Student: What surface does this minibinder cover on its target, DNA-damage-inducible protein I from Enterobacterales?

Tutor: It covers parts of the target's helices, strands and loops, where nonpolar side chains lie among charged ones. All structures and binding changes here come from a computer model's assessment of predicted interfaces, not from measurement.

Student: Here is the target: MLYVEVTIDKKKELPKGALSALAVEFNKRLQSKFPDIEATIRMAGIDKLSVRNGTADDKDVIEQILQETWESADDWFF

And the starting binder: SVRREKAEKVWNKLEKELGLVSKDPLVALGSYRLAFKFQNPSDKEIKRLLRKFKKKLKNMDELGDDDIDELVEIFKELYEKIEKKRKEKAQ

Here is the predicted structure of the unmutated complex.
Amino acid sequence: MLYVEVTIDKKKELPKGALSALAVEFNKRLQSKFPDIEATIRMAGIDKLSVRNGTADDKDVIEQILQETWESADDWFF
Amino acid sequence: SVRREKAEKVWNKLEKELGLVSKDPLVALGSYRLAFKFQNPSDKEIKRLLRKFKKKLKNMDELGDDDIDELVEIFKELYEKIEKKRKEKAQ
């Protein structure tokens, strides 16, 4: 099972609704490519993407999916 | 990755000019894109800048040096407009 954690710096002050919507959309897109994957997103002291139990290639794909997710925010966050 | 290399170039310039520090430039830029969209959706000039920002982020792996400089300038203008408005309201 792949484990993904995204932390976003608290100074950006993202509302809970935005964080929740991002988590739903990100997990949906991840699970279309990785059937055995779980991602969490939370506010913390730093911006970070962590991947456990994956290869470096897996991390690159996961990074790309994350970037595509917030680049398309107009499609899933109104 | 190419996206990460481009993001690092952008963020190195932003750190130098604005003092913004991050260990993950891709997450930093993406989450700022989301933060900017949420905070000021009604301002016409901010909407114009956000559209340009979004296009550059979407094509991050294809950006040349001129595009990177333009992305840095777009970010700086967005940051100043949004942070300035937030701080003025807090006073």

How do they meet?

Tutor: Mostly through the binder's second helix, which lies against the target's Ile8, Lys12, Leu14, Trp70 and Phe77. Binder arginines and lysines pair with the target's Glu63, Glu71 and Asp74. Swaps are always in the binder, and the partners they touch are always on the target.

Student: The first round tries Gly30→Val and Lys37→His. What happens?

Tutor: The pair is expected to hurt. Val30 settles against Gln67 and Trp70, but His37 gives up lysine's salt bridge to Asp74 and its contact with Ala73. Binder Arg3 also loses its bridge to Glu71. We keep the starting design.

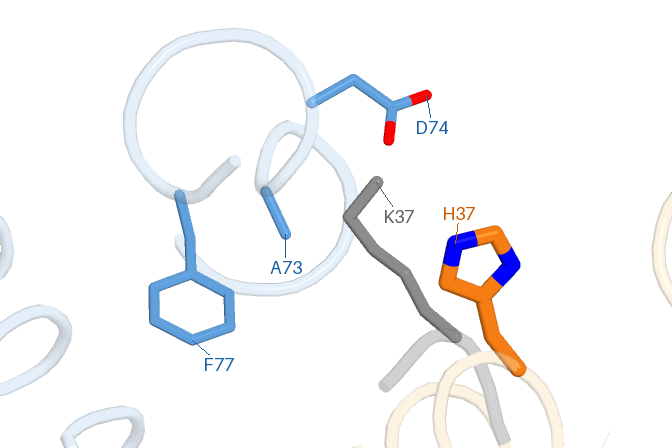
Lys37→His near target Ala73, Asp74 and Phe77, with the old side chain gray, the new one orange and target residues blue. Each close-up shows one of several predicted models, with close polar atoms joined by dashes; a bond that most other predictions lack is treated as absent in the text.

Student: What about Arg33→Tyr alone?

Tutor: That is a predicted gain. In the second helix, arginine bridged to Asp74 and hydrogen-bonded to the backbone of Trp70 and Glu71. Tyrosine instead rests against Trp70, suggesting that covering this aromatic surface is worth more than those polar links. This becomes the best design so far.

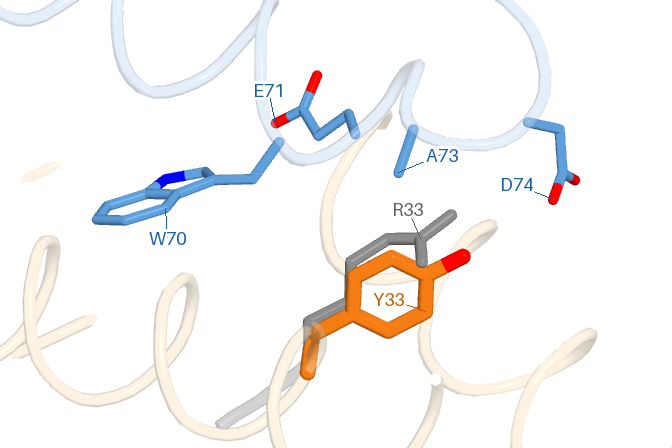
Arg33→Tyr beside target Trp70, Glu71, Ala73 and Asp74.

Student: Next come Ser1→Ala, Arg4→Gln and Lys23→Arg.

Tutor: This is expected to be a weaker binder than the best design so far. Position 1 hardly engages the target, and loop residue Arg23 picks up Ile46. In the first helix, however, neutral Gln4 cannot keep arginine's salt bridges to Asp60 and Glu63, a plausible cost.

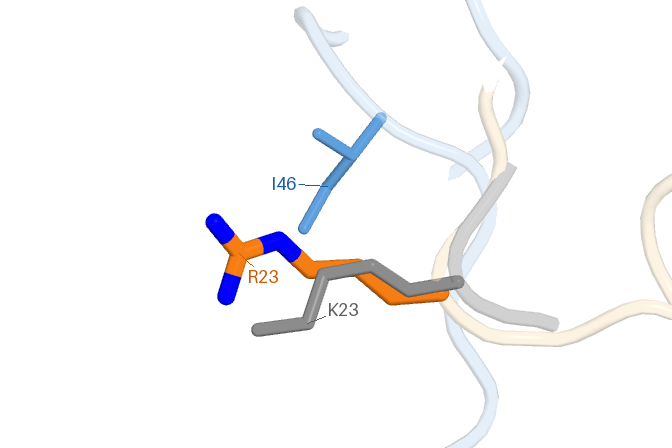
Lys23→Arg beside target Ile46.

Student: And Arg3→Lys, Gly30→His and Leu34→Ile?

Tutor: They bring a large predicted loss. Lys3 drops the Glu71 bridge, and Ile34 keeps only Trp70, where leucine also reached Leu22 and Trp76. His30 gains Gln67, Trp70 and a hydrogen bond to Glu71, but binder Val27 and Tyr33 lose Trp70, so its bulk may displace them.

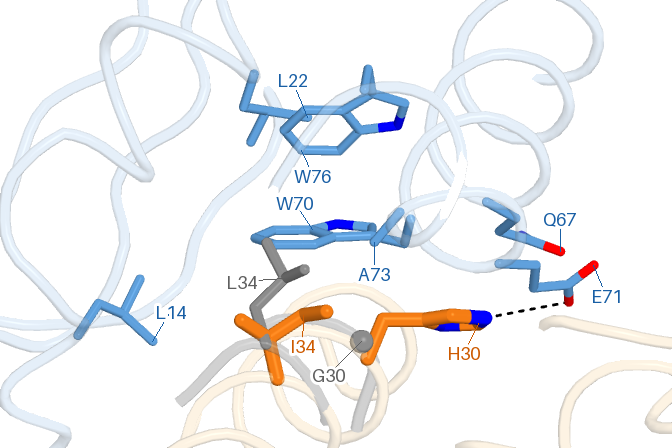
Leu34→Ile and Gly30→His amid target Leu22, Gln67, Trp70, Glu71 and Trp76.

Student: How do Val27→Phe, Ala35→Asn and Gln39→Ile fare?

Tutor: They are expected to hurt badly. Phe27 adds Val6, Lys48 and Leu66 to valine's partners, Asp47 and Trp70, while binder Ser31 loses Ile8. Asn35 hydrogen-bonds to the backbone of Glu13, but Ile39 forfeits glutamine's bond to that of Lys12. Crowding at 27 is one possible explanation.

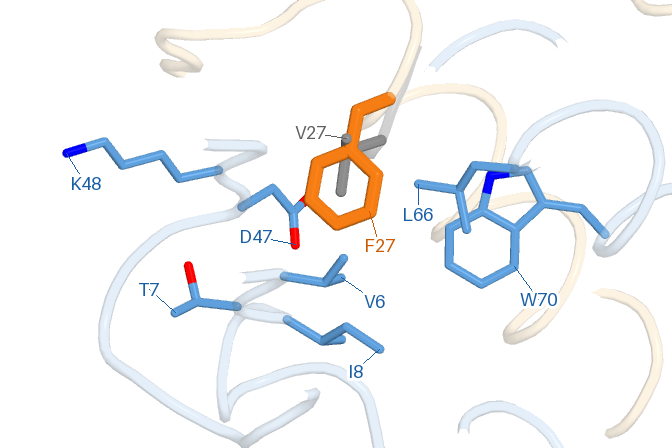
Val27→Phe among target Val6, Asp47, Lys48, Leu66 and Trp70.

Student: Suppose we take Arg4→Trp, Ala28→Gly and Ala35→Trp.

Tutor: Predicted binding stays about level. Trp4 trades two salt bridges for packing against Glu63, and Gly28 is as peripheral as alanine was. Trp35 extends a faint contact onto Lys12 and Glu13. Gains and losses may cancel, and the swaps are not kept.

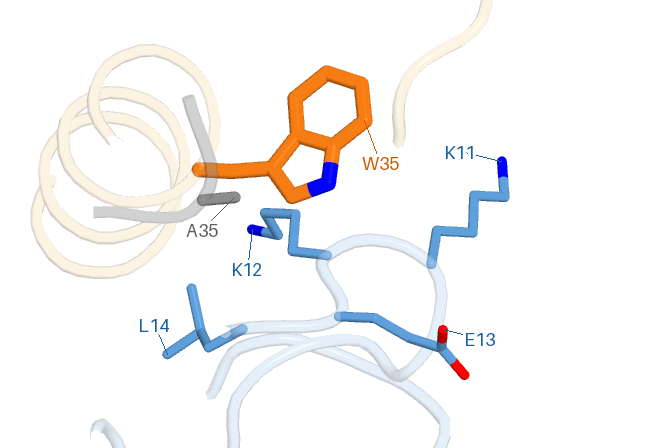
Ala35→Trp beside target Lys11, Lys12, Glu13 and Leu14.

Student: What of Asp24→Pro, Val27→Thr and Ala35→Ile?

Tutor: The result is expected to be a much weaker binder. Proline removes the loop's hydrogen bond to the Leu49 backbone, and the more polar Thr27 loses Trp70. Although Ile35 meets Lys12 and Leu14, the binder shifts, and its Ser31 and Tyr32 no longer lie against Lys12.

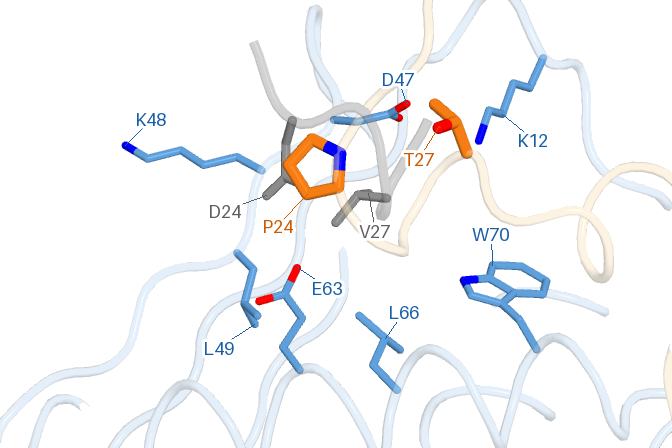
Val27→Thr and Asp24→Pro near target Asp47, Leu49, Glu63 and Trp70.

Student: Then Asp24→Asn with Ser31→Tyr?

Tutor: The predicted loss is steep. Asn24 replaces a like-charge encounter with Glu63 by a hydrogen bond, but loses the Leu49 bond. Serine fitted against Ile8, Lys12 and Trp70, hydrogen-bonding to Lys12. Tyr31 reaches Leu14 and the Glu13 backbone, but sacrifices that bond and Trp70, perhaps because it is too large.

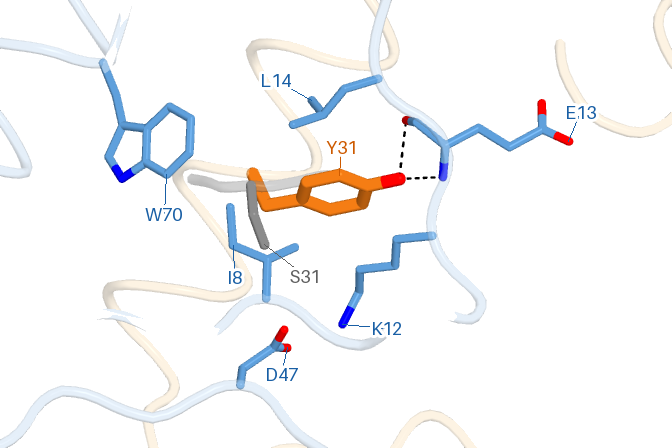
Ser31→Tyr among target Ile8, Lys12, Glu13, Leu14 and Trp70.

Student: What follows from Ala28→Asp, Gly30→Phe and Lys58→Glu?

Tutor: A large predicted loss, with no reliable placement of the binder, so the new contacts are unknown. Ala28 was near Asp47 and Lys58 touched Glu71, so acids there might be repelled. A ring at 30 might also crowd Trp70.

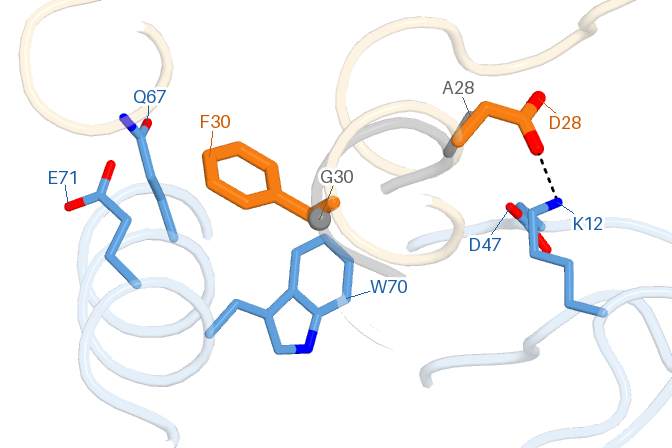
Ala28→Asp and Gly30→Phe with target Lys12, Asp47, Gln67, Trp70 and Glu71.

Student: How about Ser31→Trp, Tyr32→Ala and Lys54→Asn?

Tutor: Together they are expected to hurt greatly. Trp31 reaches Val6, Leu19, Leu22 and Ile41, but loses serine's Lys12 hydrogen bond and Trp70 contact. Ala32 only grazes Lys12, which tyrosine lay against, and Asn54 in the third helix loses the Asp74 salt bridge.

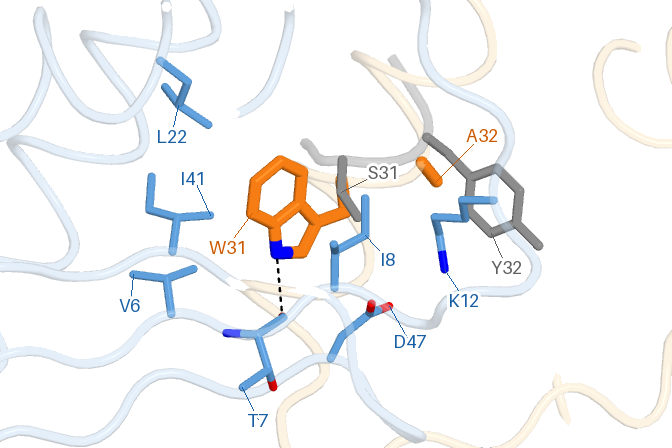
Ser31→Trp and Tyr32→Ala near target Val6, Ile8, Lys12, Leu22 and Ile41.

Student: And Ala28→Ser with Lys37→Leu?

Tutor: This is expected to be a stronger binder. Serine's hydroxyl turns a faint contact with Asp47 into a hydrogen bond. Leu37 surrenders the Asp74 bridge but keeps Ala73 and adds Phe78, which suits a nonpolar side chain. Either swap could be responsible, and both join Tyr33 in the best design so far.

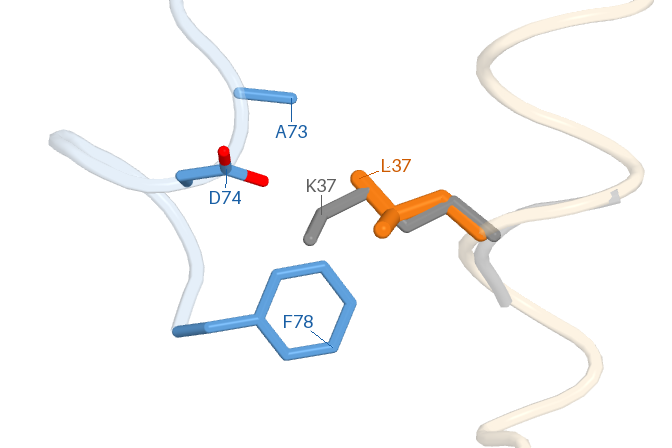
Lys37→Leu beside target Ala73, Asp74 and Phe78.

Student: What do Phe38→Lys and Lys54→Tyr do?

Tutor: They are expected to hurt. Phenylalanine spanned a nonpolar patch of Pro15, Ala18, Phe77 and Phe78, whereas charged Lys38 keeps only the two rings. Tyr54 leans on Glu71 in place of bridging to Asp74. Both changes could contribute.

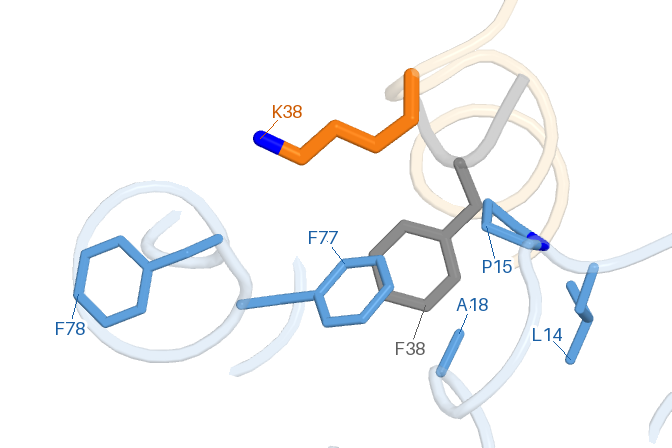
Phe38→Lys near target Pro15, Ala18, Phe77 and Phe78.

Student: Now Arg3→Leu with Ser31→Trp?

Tutor: That gives a predicted loss. Leu3 exchanges the Glu71 bridge for contact with Gln64. Trp31 again touches many residues and bonds to the Thr7 backbone, while giving up Trp70 and the Lys12 bond. More contacts need not mean a better fit.

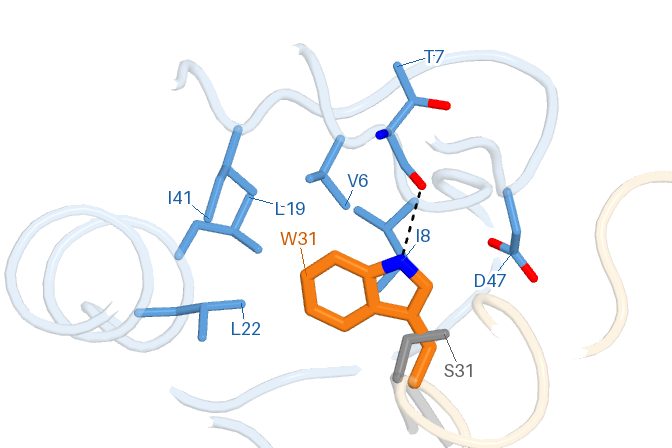
Ser31→Trp among target Val6, Thr7, Ile8, Leu19, Leu22, Ile41 and Asp47.

Student: What about Lys23→Val, Leu37→Arg and Lys54→Met?

Tutor: Expect a weaker binder. Val23 loosens the contact with Ile46, and Met54 cannot bridge to Asp74. Arg37 forms that bridge instead but abandons Phe78, which hints that position 37 is better spent on nonpolar contact.

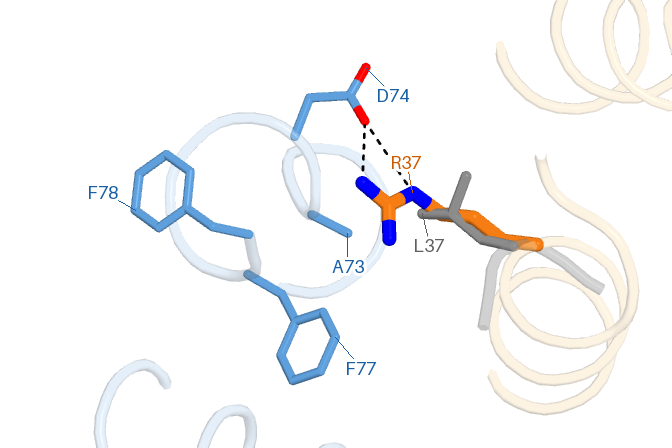
Leu37→Arg beside target Ala73, Asp74, Phe77 and Phe78.

Student: And Leu57→Phe by itself?

Tutor: It is expected to hurt. Leucine in the third helix touched Glu71, and phenylalanine adds Gln67 and Trp70. These contacts do not explain the loss, but the prediction favors leucine.

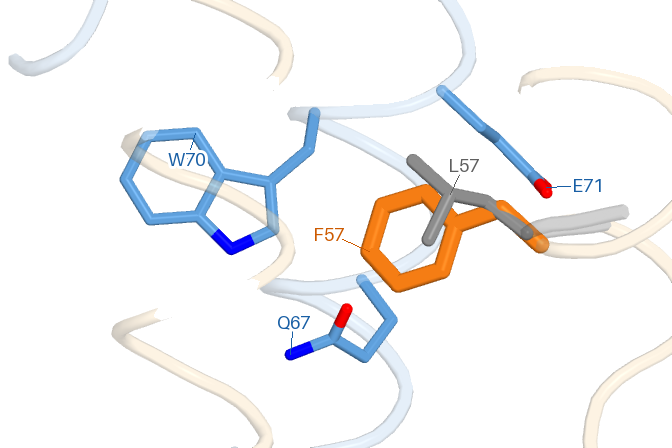
Leu57→Phe near target Gln67, Trp70 and Glu71.

Student: This round has Leu34→Phe, Met60→Ile and Arg86→Lys.

Tutor: The trio is expected to help. Leu34 touched Leu22 and Trp70, while Phe34 also reaches Leu14, Ala18, Ala73 and Trp76, apparently filling a hydrophobic pocket. In the fourth helix, Lys86 bridges to Glu13, which arginine only brushed. Position 60 has no lasting target contact either way. The credit cannot be separated, and all three enter the best design so far.

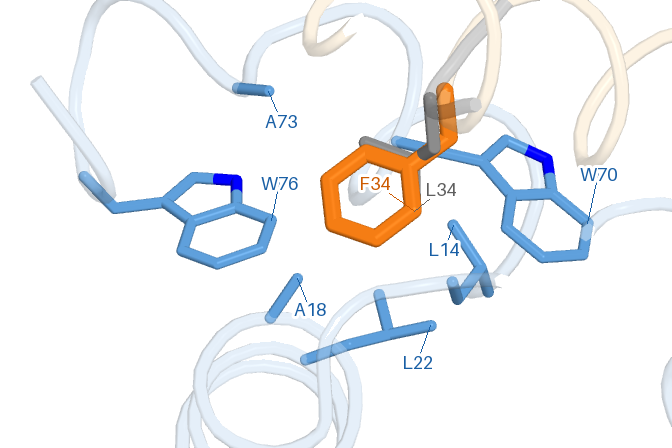
Leu34→Phe among target Leu14, Ala18, Leu22, Trp70, Ala73 and Trp76.

Student: What happens with Val27→Ile and Gly30→Ala?

Tutor: There is a large predicted loss. Ile27 keeps Leu49 and gains Leu66 but leaves Asp47 and Trp70, while Ala30 presses on Gln67 and Trp70. Binder Ser31, Phe34 and Leu37 lose Ile8, Leu22 and Phe78, respectively. Even small additions here may unseat the helix.

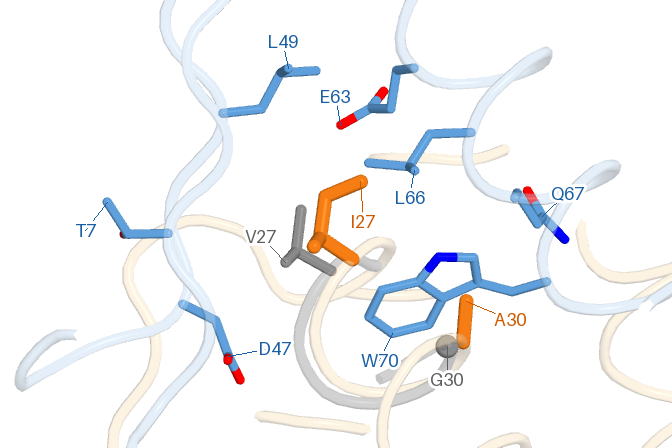
Val27→Ile and Gly30→Ala near target Asp47, Leu49, Leu66, Gln67 and Trp70.

Student: And Tyr33→Glu, Phe34→Tyr and Lys54→Glu?

Tutor: This is expected to be a far weaker binder, and it docks differently. Glu33 leaves Trp70 and Glu71, Tyr34 retains only Leu14 and Trp70 of its former partners, and Glu54 pairs with Lys12 instead of Asp74. New acids facing an acidic surface, or a hydroxyl in the pocket, could drive the move.

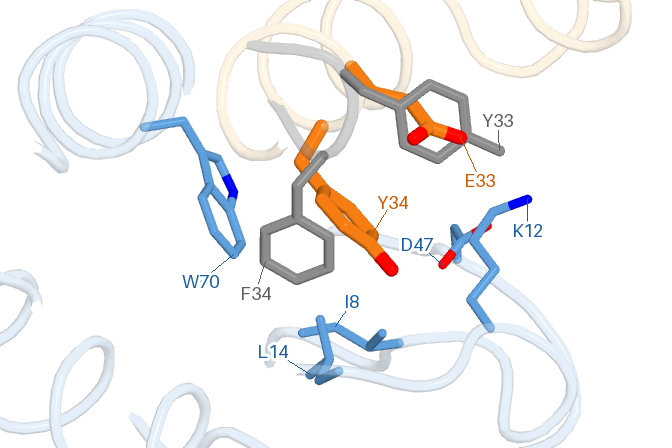
Phe34→Tyr and Tyr33→Glu with target Ile8, Lys12, Leu14, Asp47 and Trp70, the old binder overlaid on the new pose.

Student: What does Tyr33→Ser do alone?

Tutor: It is expected to hurt severely. Tyrosine covered Trp70 and Glu71, but serine scarcely reaches Trp70, and binder Leu37 and Lys58 lose Phe78 and Glu71. Both residues carry a hydroxyl, so the ring seems to be what matters.

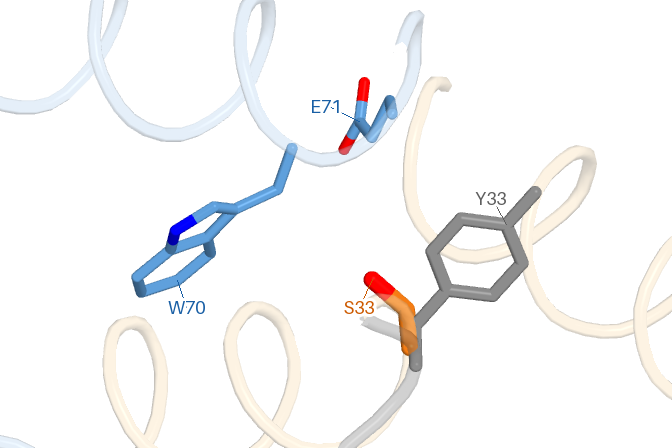
Tyr33→Ser beside target Trp70 and Glu71.

Student: Which design is best overall?

Tutor: The one combining Ala28→Ser, Arg33→Tyr, Leu34→Phe, Lys37→Leu, Met60→Ile and Arg86→Lys. It is expected to be a much stronger binder than the start, with a confidently predicted interface.

Its sequence is: SVRREKAEKVWNKLEKELGLVSKDPLVSLGSYYFAFLFQNPSDKEIKRLLRKFKKKLKNIDELGDDDIDELVEIFKELYEKIEKKKKEKAQ

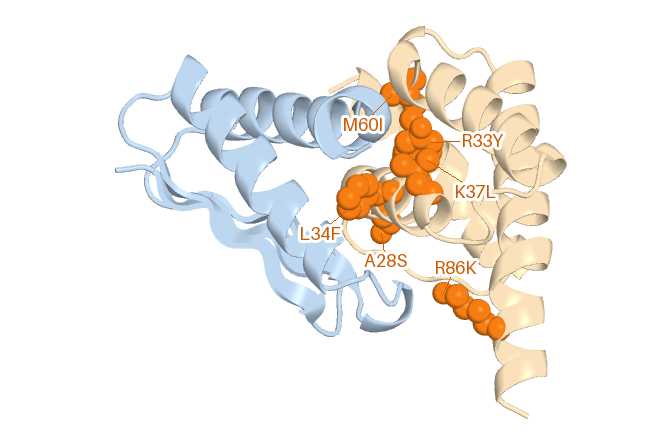
The whole final complex, with the target pale blue, the binder pale orange and side chains that differ from the start as orange spheres.

Student: So what does this target want from a binder?

Tutor: The predictions favor a helix presenting aromatic and nonpolar side chains around the target's Trp70. Binder Tyr33 has the clearest support, from two single swaps. Beside it, Phe34 occupies the pocket lined by the target's Leu22 and Trp76, while Leu37 and Phe38 cover the patch around Phe78. Binder Val27, Gly30 and Ser31 appear best left small, though they were only changed alongside other positions.

Around that core, the favored design places binder Arg4, Lys54 and Lys86 against target acids, and uses Asp24 and Ser28 for hydrogen bonds to Leu49 and Asp47. The predictions argue against extra bulk at binder positions 27, 30, 31 and 57, new acids facing the target's Glu71 and Asp74, and replacing the rings at 33 and 38 with small or charged side chains.